The surface that the binder covered on aminoglycoside N(6')-acetyltransferase type 1 was made of helices, loops and strands, and it mixed hydrophobic side chains with charged ones. The binder was a nanobody of 124 residues, with the three binding loops CDR1, CDR2 and CDR3.

Target sequence: MQIRATADGHDRDWLALRRAFIPELNSREHAAILRQFMAESAGFQAFVAHADDGQAMGFAEVSVRTDYVNGCEFRPALYLEGIYVDPGQRGRGVARALCEAAEGWGLEQGCREFASDVHQNDAGSLAAHAALGFEETERVVFFRRPIRQRQGA

Starting binder: DVQLVESGGGLVQPGGSLRLSCAYSGSIYGIVAIDWYRQAPGKERELVAGIPLRKIDGADSTNYADSVKGRFTISRDSAKNTVYLQMNSLKPEDTAVYYCNAETRFRGRYKSYWGQGTQVTVSS

Co-folded model of the target and the binder:
Amino acid sequence: MQIRATADGHDRDWLALRRAFIPELNSREHAAILRQFMAESAGFQAFVAHADDGQAMGFAEVSVRTDYVNGCEFRPALYLEGIYVDPGQRGRGVARALCEAAEGWGLEQGCREFASDVHQNDAGSLAAHAALGFEETERVVFFRRPIRQRQGA
Amino acid sequence: DVQLVESGGGLVQPGGSLRLSCAYSGSIYGIVAIDWYRQAPGKERELVAGIPLRKIDGADSTNYADSVKGRFTISRDSAKNTVYLQMNSLKPEDTAVYYCNAETRFRGRYKSYWGQGTQVTVSS
Repeated sequence: MQIRATADGHDRDWLALRRAFIPELNSREHAAILRQFMAESAGFQAFVAHADDGQAMGFAEVSVRTDYVNGCEFRPALYLEGIYVDPGQRGRGVARALCEAAEGWGLEQGCREFASDVHQNDAGSLAAHAALGFEETERVVFFRRPIRQRQGA
Repeated sequence: DVQLVESGGGLVQPGGSLRLSCAYSGSIYGIVAIDWYRQAPGKERELVAGIPLRKIDGADSTNYADSVKGRFTISRDSAKNTVYLQMNSLKPEDTAVYYCNAETRFRGRYKSYWGQGTQVTVSS
């Protein structure tokens, strides 16, 4: 298994894996979202895992966070934005290898912590994060209230 | 913004079955989970079932409230942008307004969107 770094939003294997990850969006839509995300991030890197025969197995997407990150003590922090492993490749250490490659890159960016978030109702992702060595730091509740517009402009 | 439309509610006898649908639209690229909640009159809204739309490493990451395990099944049809709640072996205590909820994520920031709800009534 080989881990390959990419930030090319038109990378074929990366986009194919993203379509498996979020099948509601086509390759053009995925590429557009990735371009916007990369433009808005202080640093961004994707990693694609390939089997020895070249088959794409999974990806991880990470960013450098230079502002506050819940549960972190240091800045900048490496942040796991997304991770996906094809179902046929599970249990082969793909997600762990992707995270290890991402940590190596994060160290080069000056990061000391690797952070992530999971929706509290996503038991599978909670278990996967624990298995990858992440520790739960906090659960948060977000509140909002609309501000009334006085007139249409 | 994400729009959610629930459908499939109605009146059903105890032991019966009902299938709820949640069609999601709008800015769907950020959706990380679709959940079903229910609220009976005079009670707090409670989680019924949830399905993540983004998977890390795992075959099944759906979750269920203990009171519905084995009776309800949440599922997803990505081609139709729809999440279903199949409700079997319905009991009077399942009577409630059922709400679809979408959680979106951007850079670790979450927003929650709700549908209008659909009434499910279980009575003889």

Numbering runs sequentially along each chain, not by an antibody scheme. All structures and outcomes here were computed, and none was measured. At each step a script changed the incumbent, meaning the best design so far. Changes always refer to the binder, and target residues are identified as such.

In step 1, the binder with Y29R in CDR1 and A59E in CDR2 was predicted to underperform the incumbent. Y29 had rested on the target's L25 and I33, while A59 only grazed the target's R90. The variant could not be placed reliably, so its contacts are unknown. A charge beside that hydrophobic pair may have been unwelcome, but neither change was tested alone.

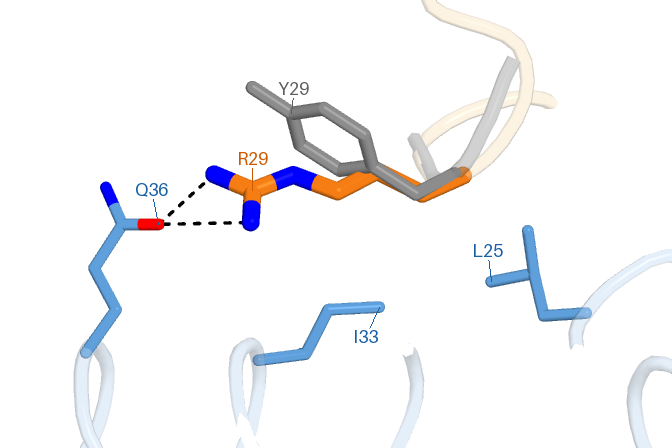
Y29R near the target's L25, I33 and Q36, with the old side chain gray, the new one orange and target residues blue. Only one of the repeated predictions is pictured each time, with dashes for its possible hydrogen bonds; a bond that most other predictions lack is treated as absent in the text.

In step 2, the I28F and F106L changes decreased the binder's predicted affinity for the target. I28 in CDR1 had packed against the target's E24, and F106 in CDR3 had brushed the target's F37 and E40. Both swaps kept hydrophobic character while altering shape, but no trustworthy pose emerged to show which mattered.

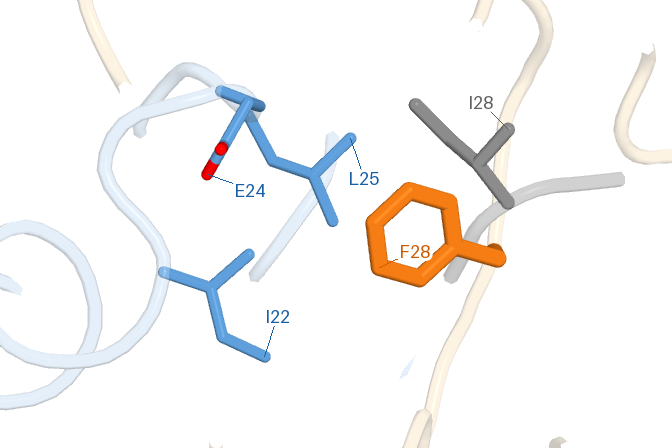
I28F beside the target's I22, E24 and L25.

Binding-wise, the I56H and F106S variant of step 3 was predicted to be about unchanged. In CDR2, I56 had packed on the target's I83, whereas histidine only skimmed that residue and the target's S125 and H129. S106 made no lasting contact. Neither original side chain seemed indispensable in this setting, and the incumbent stayed.

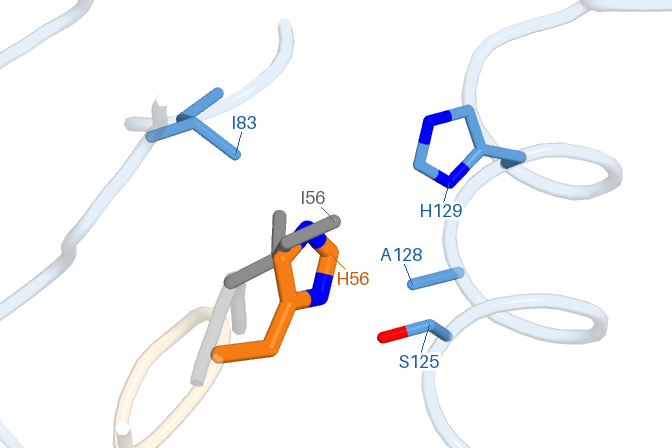
I56H among the target's I83, S125, A128 and H129.

In step 4, the binder with Y29G was predicted to outbind the incumbent, and replaced it. Glycine gave up the ring's packing on the target's L25 and I33, and D57 stopped packing on the target's V85, but F106 settled against the target's Q36 and E40. Removing bulk may have let the loops seat better: a side chain that touches the target is not necessarily helping.

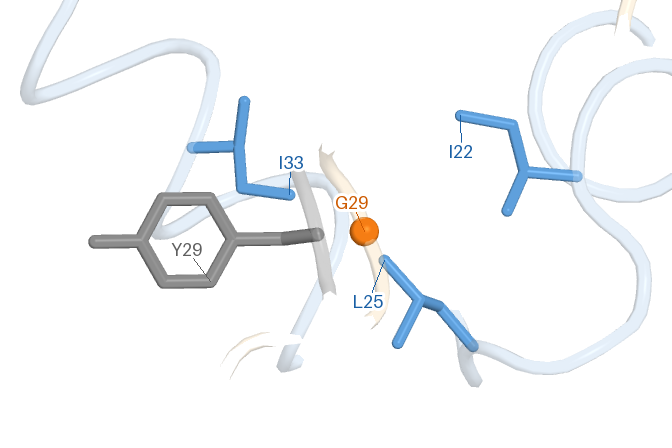
Y29G near the target's I22, L25 and I33.

In step 5, the D57K and G108A changes sharply decreased predicted affinity. D57 in CDR2 had lain at the fringe of the target's V85 and R90, and G108 in CDR3 near the target's R65, E81 and D117. No dependable pose was found. Lysine might have been repelled by that R90, or alanine might have restricted the loop's backbone.

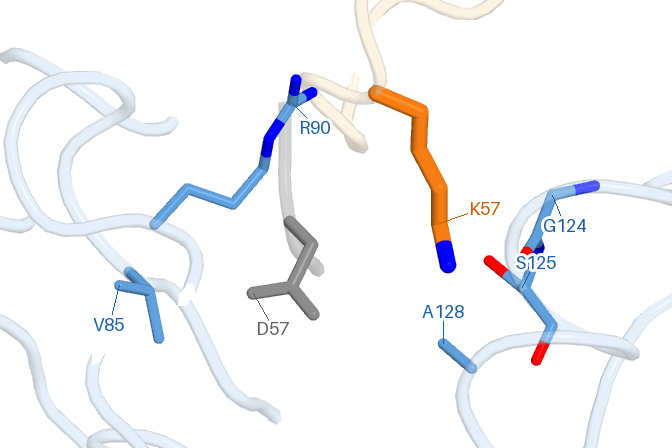
D57K, laid onto the earlier design's pose, near the target's V85, R90 and A128.

Binding-wise, the G29R and I56N variant of step 6 was predicted to be impaired. G29 had made only glancing contacts, while I56 had packed on the target's I83 and A128. The new arrangement was too uncertain to read. Both changes put polar groups near hydrophobic surface, a plausible but unconfirmed cost.

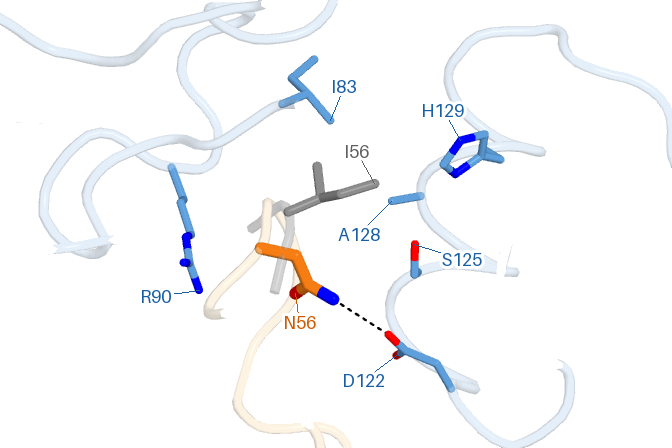
I56N near the target's I83, S125 and A128.

In step 7, the binder with R107N in CDR3 was predicted to underperform the incumbent. Arginine had lain against the target's F37 and E40, its backbone hydrogen-bonded to the target's R65. Asparagine made only a hydrogen bond to that E40. The long side chain was apparently worth keeping despite the positive charge nearby.

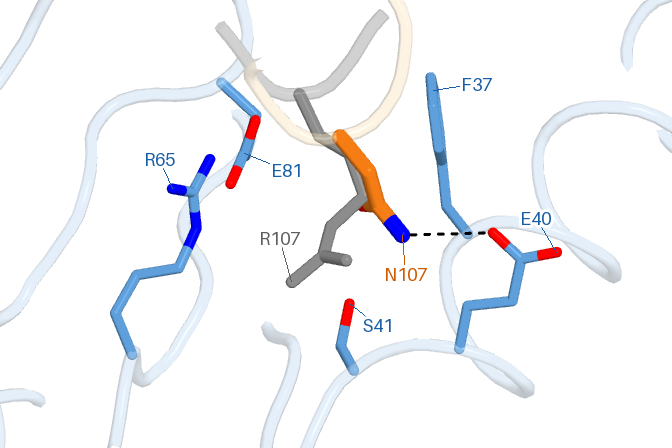
R107N among the target's F37, E40, R65 and E81.

In step 8, the CDR2 changes P52Y and K55G greatly increased predicted affinity, and both were carried forward. P52 had by then no stable contact, whereas tyrosine packed on the target's N121 and D122. Position 55 touched the target only lightly before and after. Elsewhere, R54 formed a salt bridge with the target's E24, D57 formed one with the target's R90, and A33 met the target's H119, although some other packing was lost. A larger ring and a more flexible neighbour may have reseated the loop together.

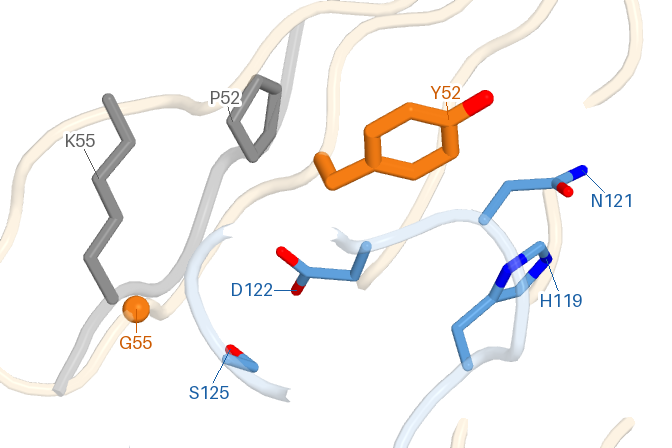
P52Y and K55G by the target's H119, N121, D122 and S125.

Binding-wise, the R107E and Y110K variant of step 9 was predicted to be severely impaired. In this incumbent, R107 had formed salt bridges with the target's E40 and E81. Glutamate lost them and put a like charge beside that E40, a likely penalty. Also in CDR3, Y110 had hydrogen-bonded to and packed on the target's D117, while lysine lay against the target's F142 instead.

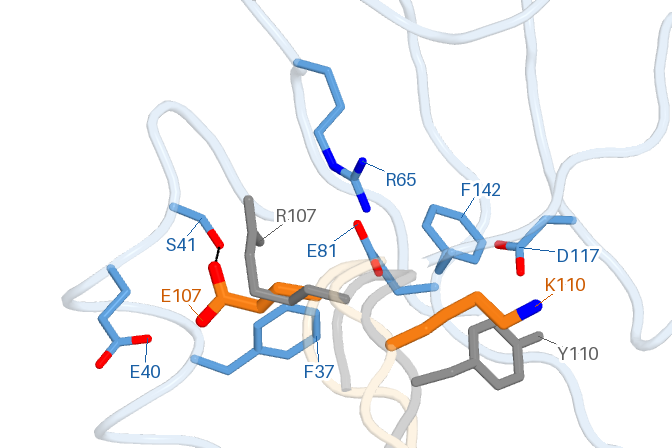
R107E and Y110K with the target's E40, E81, D117 and F142.

In step 10, the binder with L53V was predicted to roughly match the incumbent, which was retained. Leucine and valine alike only grazed the target's D122, so this CDR2 position seemed to have little to lose from a modest trim.

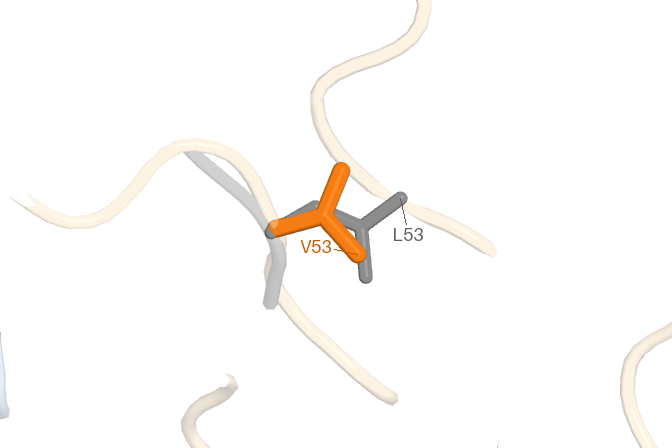
L53V, with no target residue close enough to be drawn.

In step 11, the I28R and G55I changes decreased predicted affinity. R28 traded packing on the target's E24 for a hydrogen bond to its backbone. Unlike glycine, I55 packed on the target's I83, S125 and H129. However, R54 lost its hold on the target's F21, I22 and E24 and approached the target's positively charged R90. Displacing R54 may have cost more than the new packing returned.

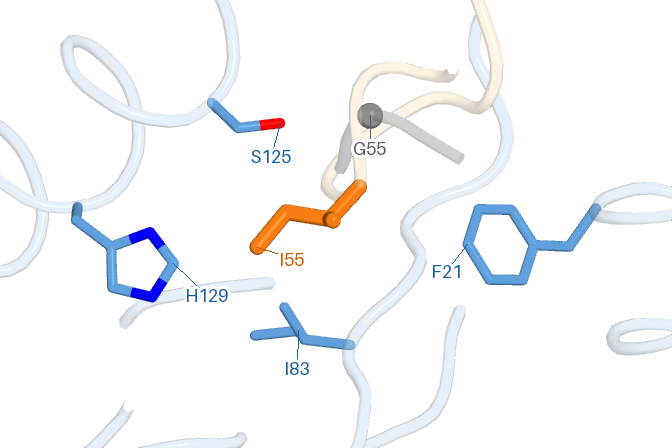
G55I among the target's F21, I83, S125 and H129.

Binding-wise, the Y52L and D57W variant of step 12 was predicted to be much impaired. Leucine still covered the target's N121 and D122 and reached its H119. Tryptophan packed on the target's A95 and A128 but gave up aspartate's salt bridge with the target's R90, and I56 lost a backbone hydrogen bond to the target's V85. Added hydrophobic contact seemed a poor exchange for these polar links, though the two changes were not separated.

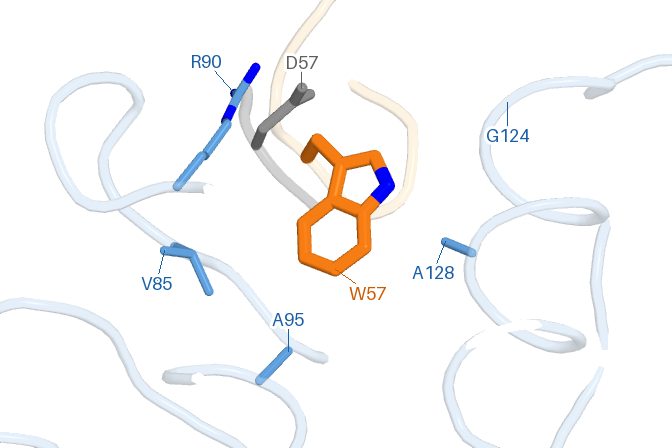
D57W near the target's V85, R90, A95 and A128.

In step 13, the binder with R105N and G108Y in CDR3 was predicted to underperform the incumbent. R105 had formed a salt bridge with the target's D117 and hydrogen-bonded to the backbone of the target's E81. Asparagine offered only a hydrogen bond to that D117. Y108 engaged the target's R65, which glycine had merely brushed, but R107 lost its backbone bond there. Either the missing charge or the added bulk could have been responsible.

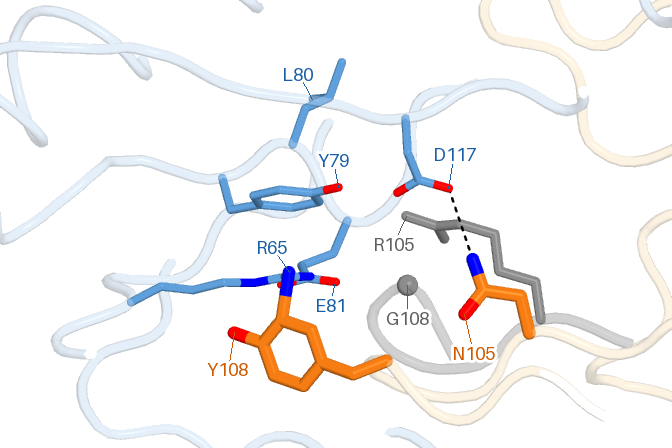
R105N and G108Y by the target's R65, E81 and D117.

In step 14, the I56Y and E103L changes decreased predicted affinity. Y56 kept the backbone bond to the target's V85 and contact with its A95, but traded packing on the target's I83 and V85 for its A128. In CDR3, L103 replaced a hydrogen bond to the target's H119 with nonpolar contact. These shifts did not single out a cause.

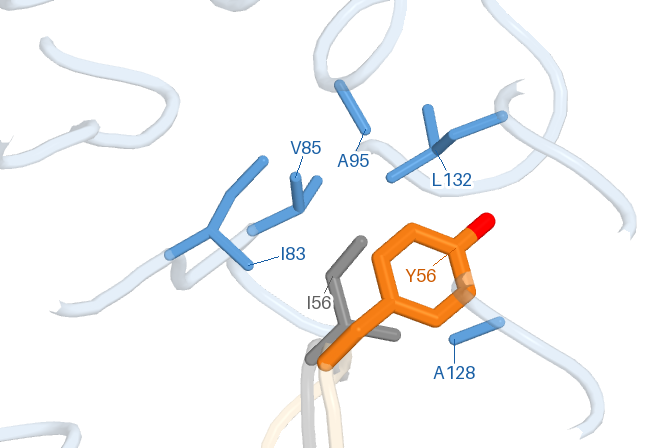
I56Y among the target's I83, V85, A95 and A128.

Binding-wise, the R105Y variant of step 15 was predicted to be heavily impaired. Tyrosine still packed on the target's D117 and hydrogen-bonded to it and to the target's E81, but a neutral ring cannot form a salt bridge. R54 also lost its bridge to the target's E24. This lone change suggested that hydrogen bonds could not replace arginine's charge in this acidic patch.

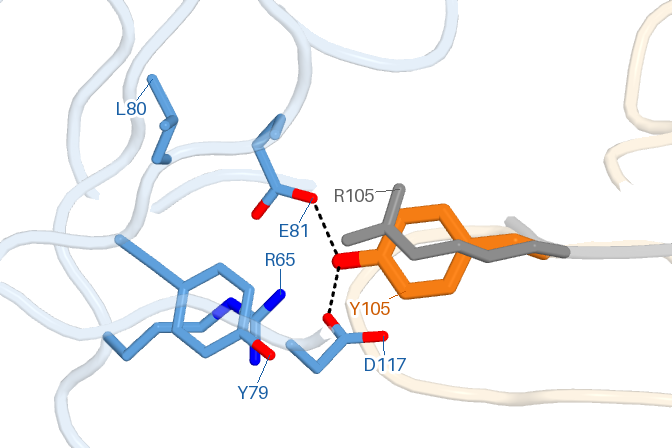
R105Y beside the target's R65, E81 and D117.

In step 16, the binder with Y52N was predicted to underperform the incumbent. Asparagine still touched the target's D122, but swapped packing on the target's N121 for a hydrogen bond to its backbone. The broad ring probably covered this loop better, even though the loop is polar.

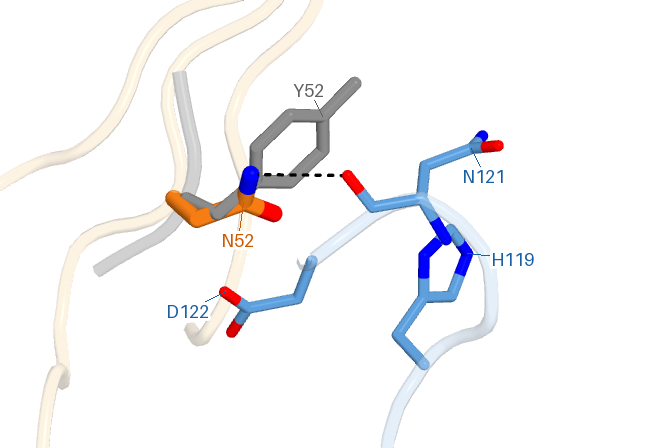
Y52N against the target's H119, N121 and D122.

In step 17, the R105I and R107G changes greatly decreased predicted affinity. The arginines had supplied salt bridges to the target's E40, E81 and D117, which neither replacement could make. No credible pose remained, consistent with the earlier losses on changing each arginine alone.

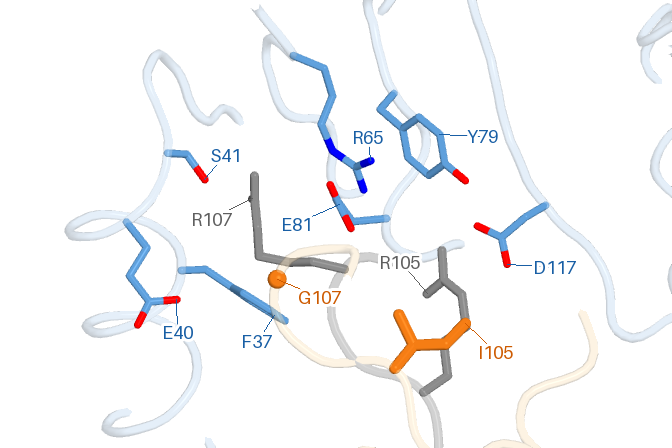
R105I and R107G near the target's F37, E40, E81 and D117.

Binding-wise, the G30Y and Y110K variant of step 18 was predicted to be improved, and it became the incumbent. G30 in CDR1 had made no consistent contact, while tyrosine packed on the target's I33 and hydrogen-bonded to its Q36. K110 replaced tyrosine's hydrogen bond and packing on the target's D117 with a salt bridge. Either change could have supplied the gain. Since Y110K also appeared in step 9, R107E was the likelier cause of that loss.

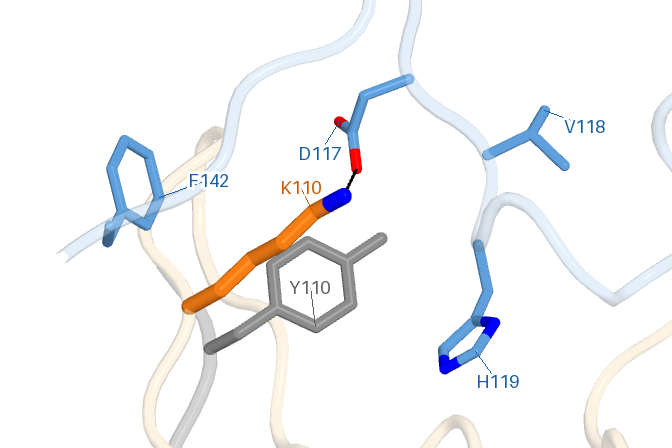
Y110K beside the target's D117, H119 and F142.

This design was the best overall. It carried Y29G, G30Y, P52Y, K55G and Y110K, had a confidently modelled interface, and was predicted to bind far better than the starting binder.

Final binder: DVQLVESGGGLVQPGGSLRLSCAYSGSIGYIVAIDWYRQAPGKERELVAGIYLRGIDGADSTNYADSVKGRFTISRDSAKNTVYLQMNSLKPEDTAVYYCNAETRFRGRKKSYWGQGTQVTVSS

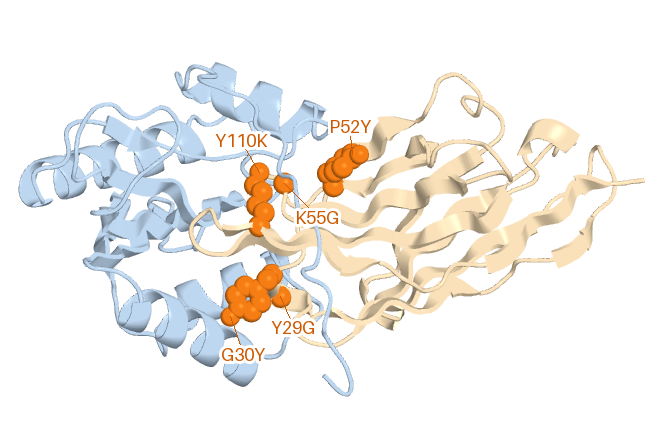
The whole final complex, with the target pale blue, the binder pale orange and side chains that differ from the start as orange spheres.

For this target, the predictions favored long, positive side chains in CDR3, above all R105 against the target's D117 and R107 against its F37, E40 and E81. They also favored tyrosine at binder position 52, over the target's H119, N121 and D122, and glycine in place of tyrosine at 29. G55, Y30 and K110 were favored too, though each arrived with a partner change.

The favored interface also kept R54 against the target's F21, I22 and E24, isoleucine at 56 on the target's I83, and acidic D57 opposite the target's R90. The predictions argued most clearly against replacing either arginine at 105 or 107, or shrinking Y52 to asparagine. With less certainty, they discouraged arginine at 29, lysine or tryptophan at 57, and added bulk at 55 or 108.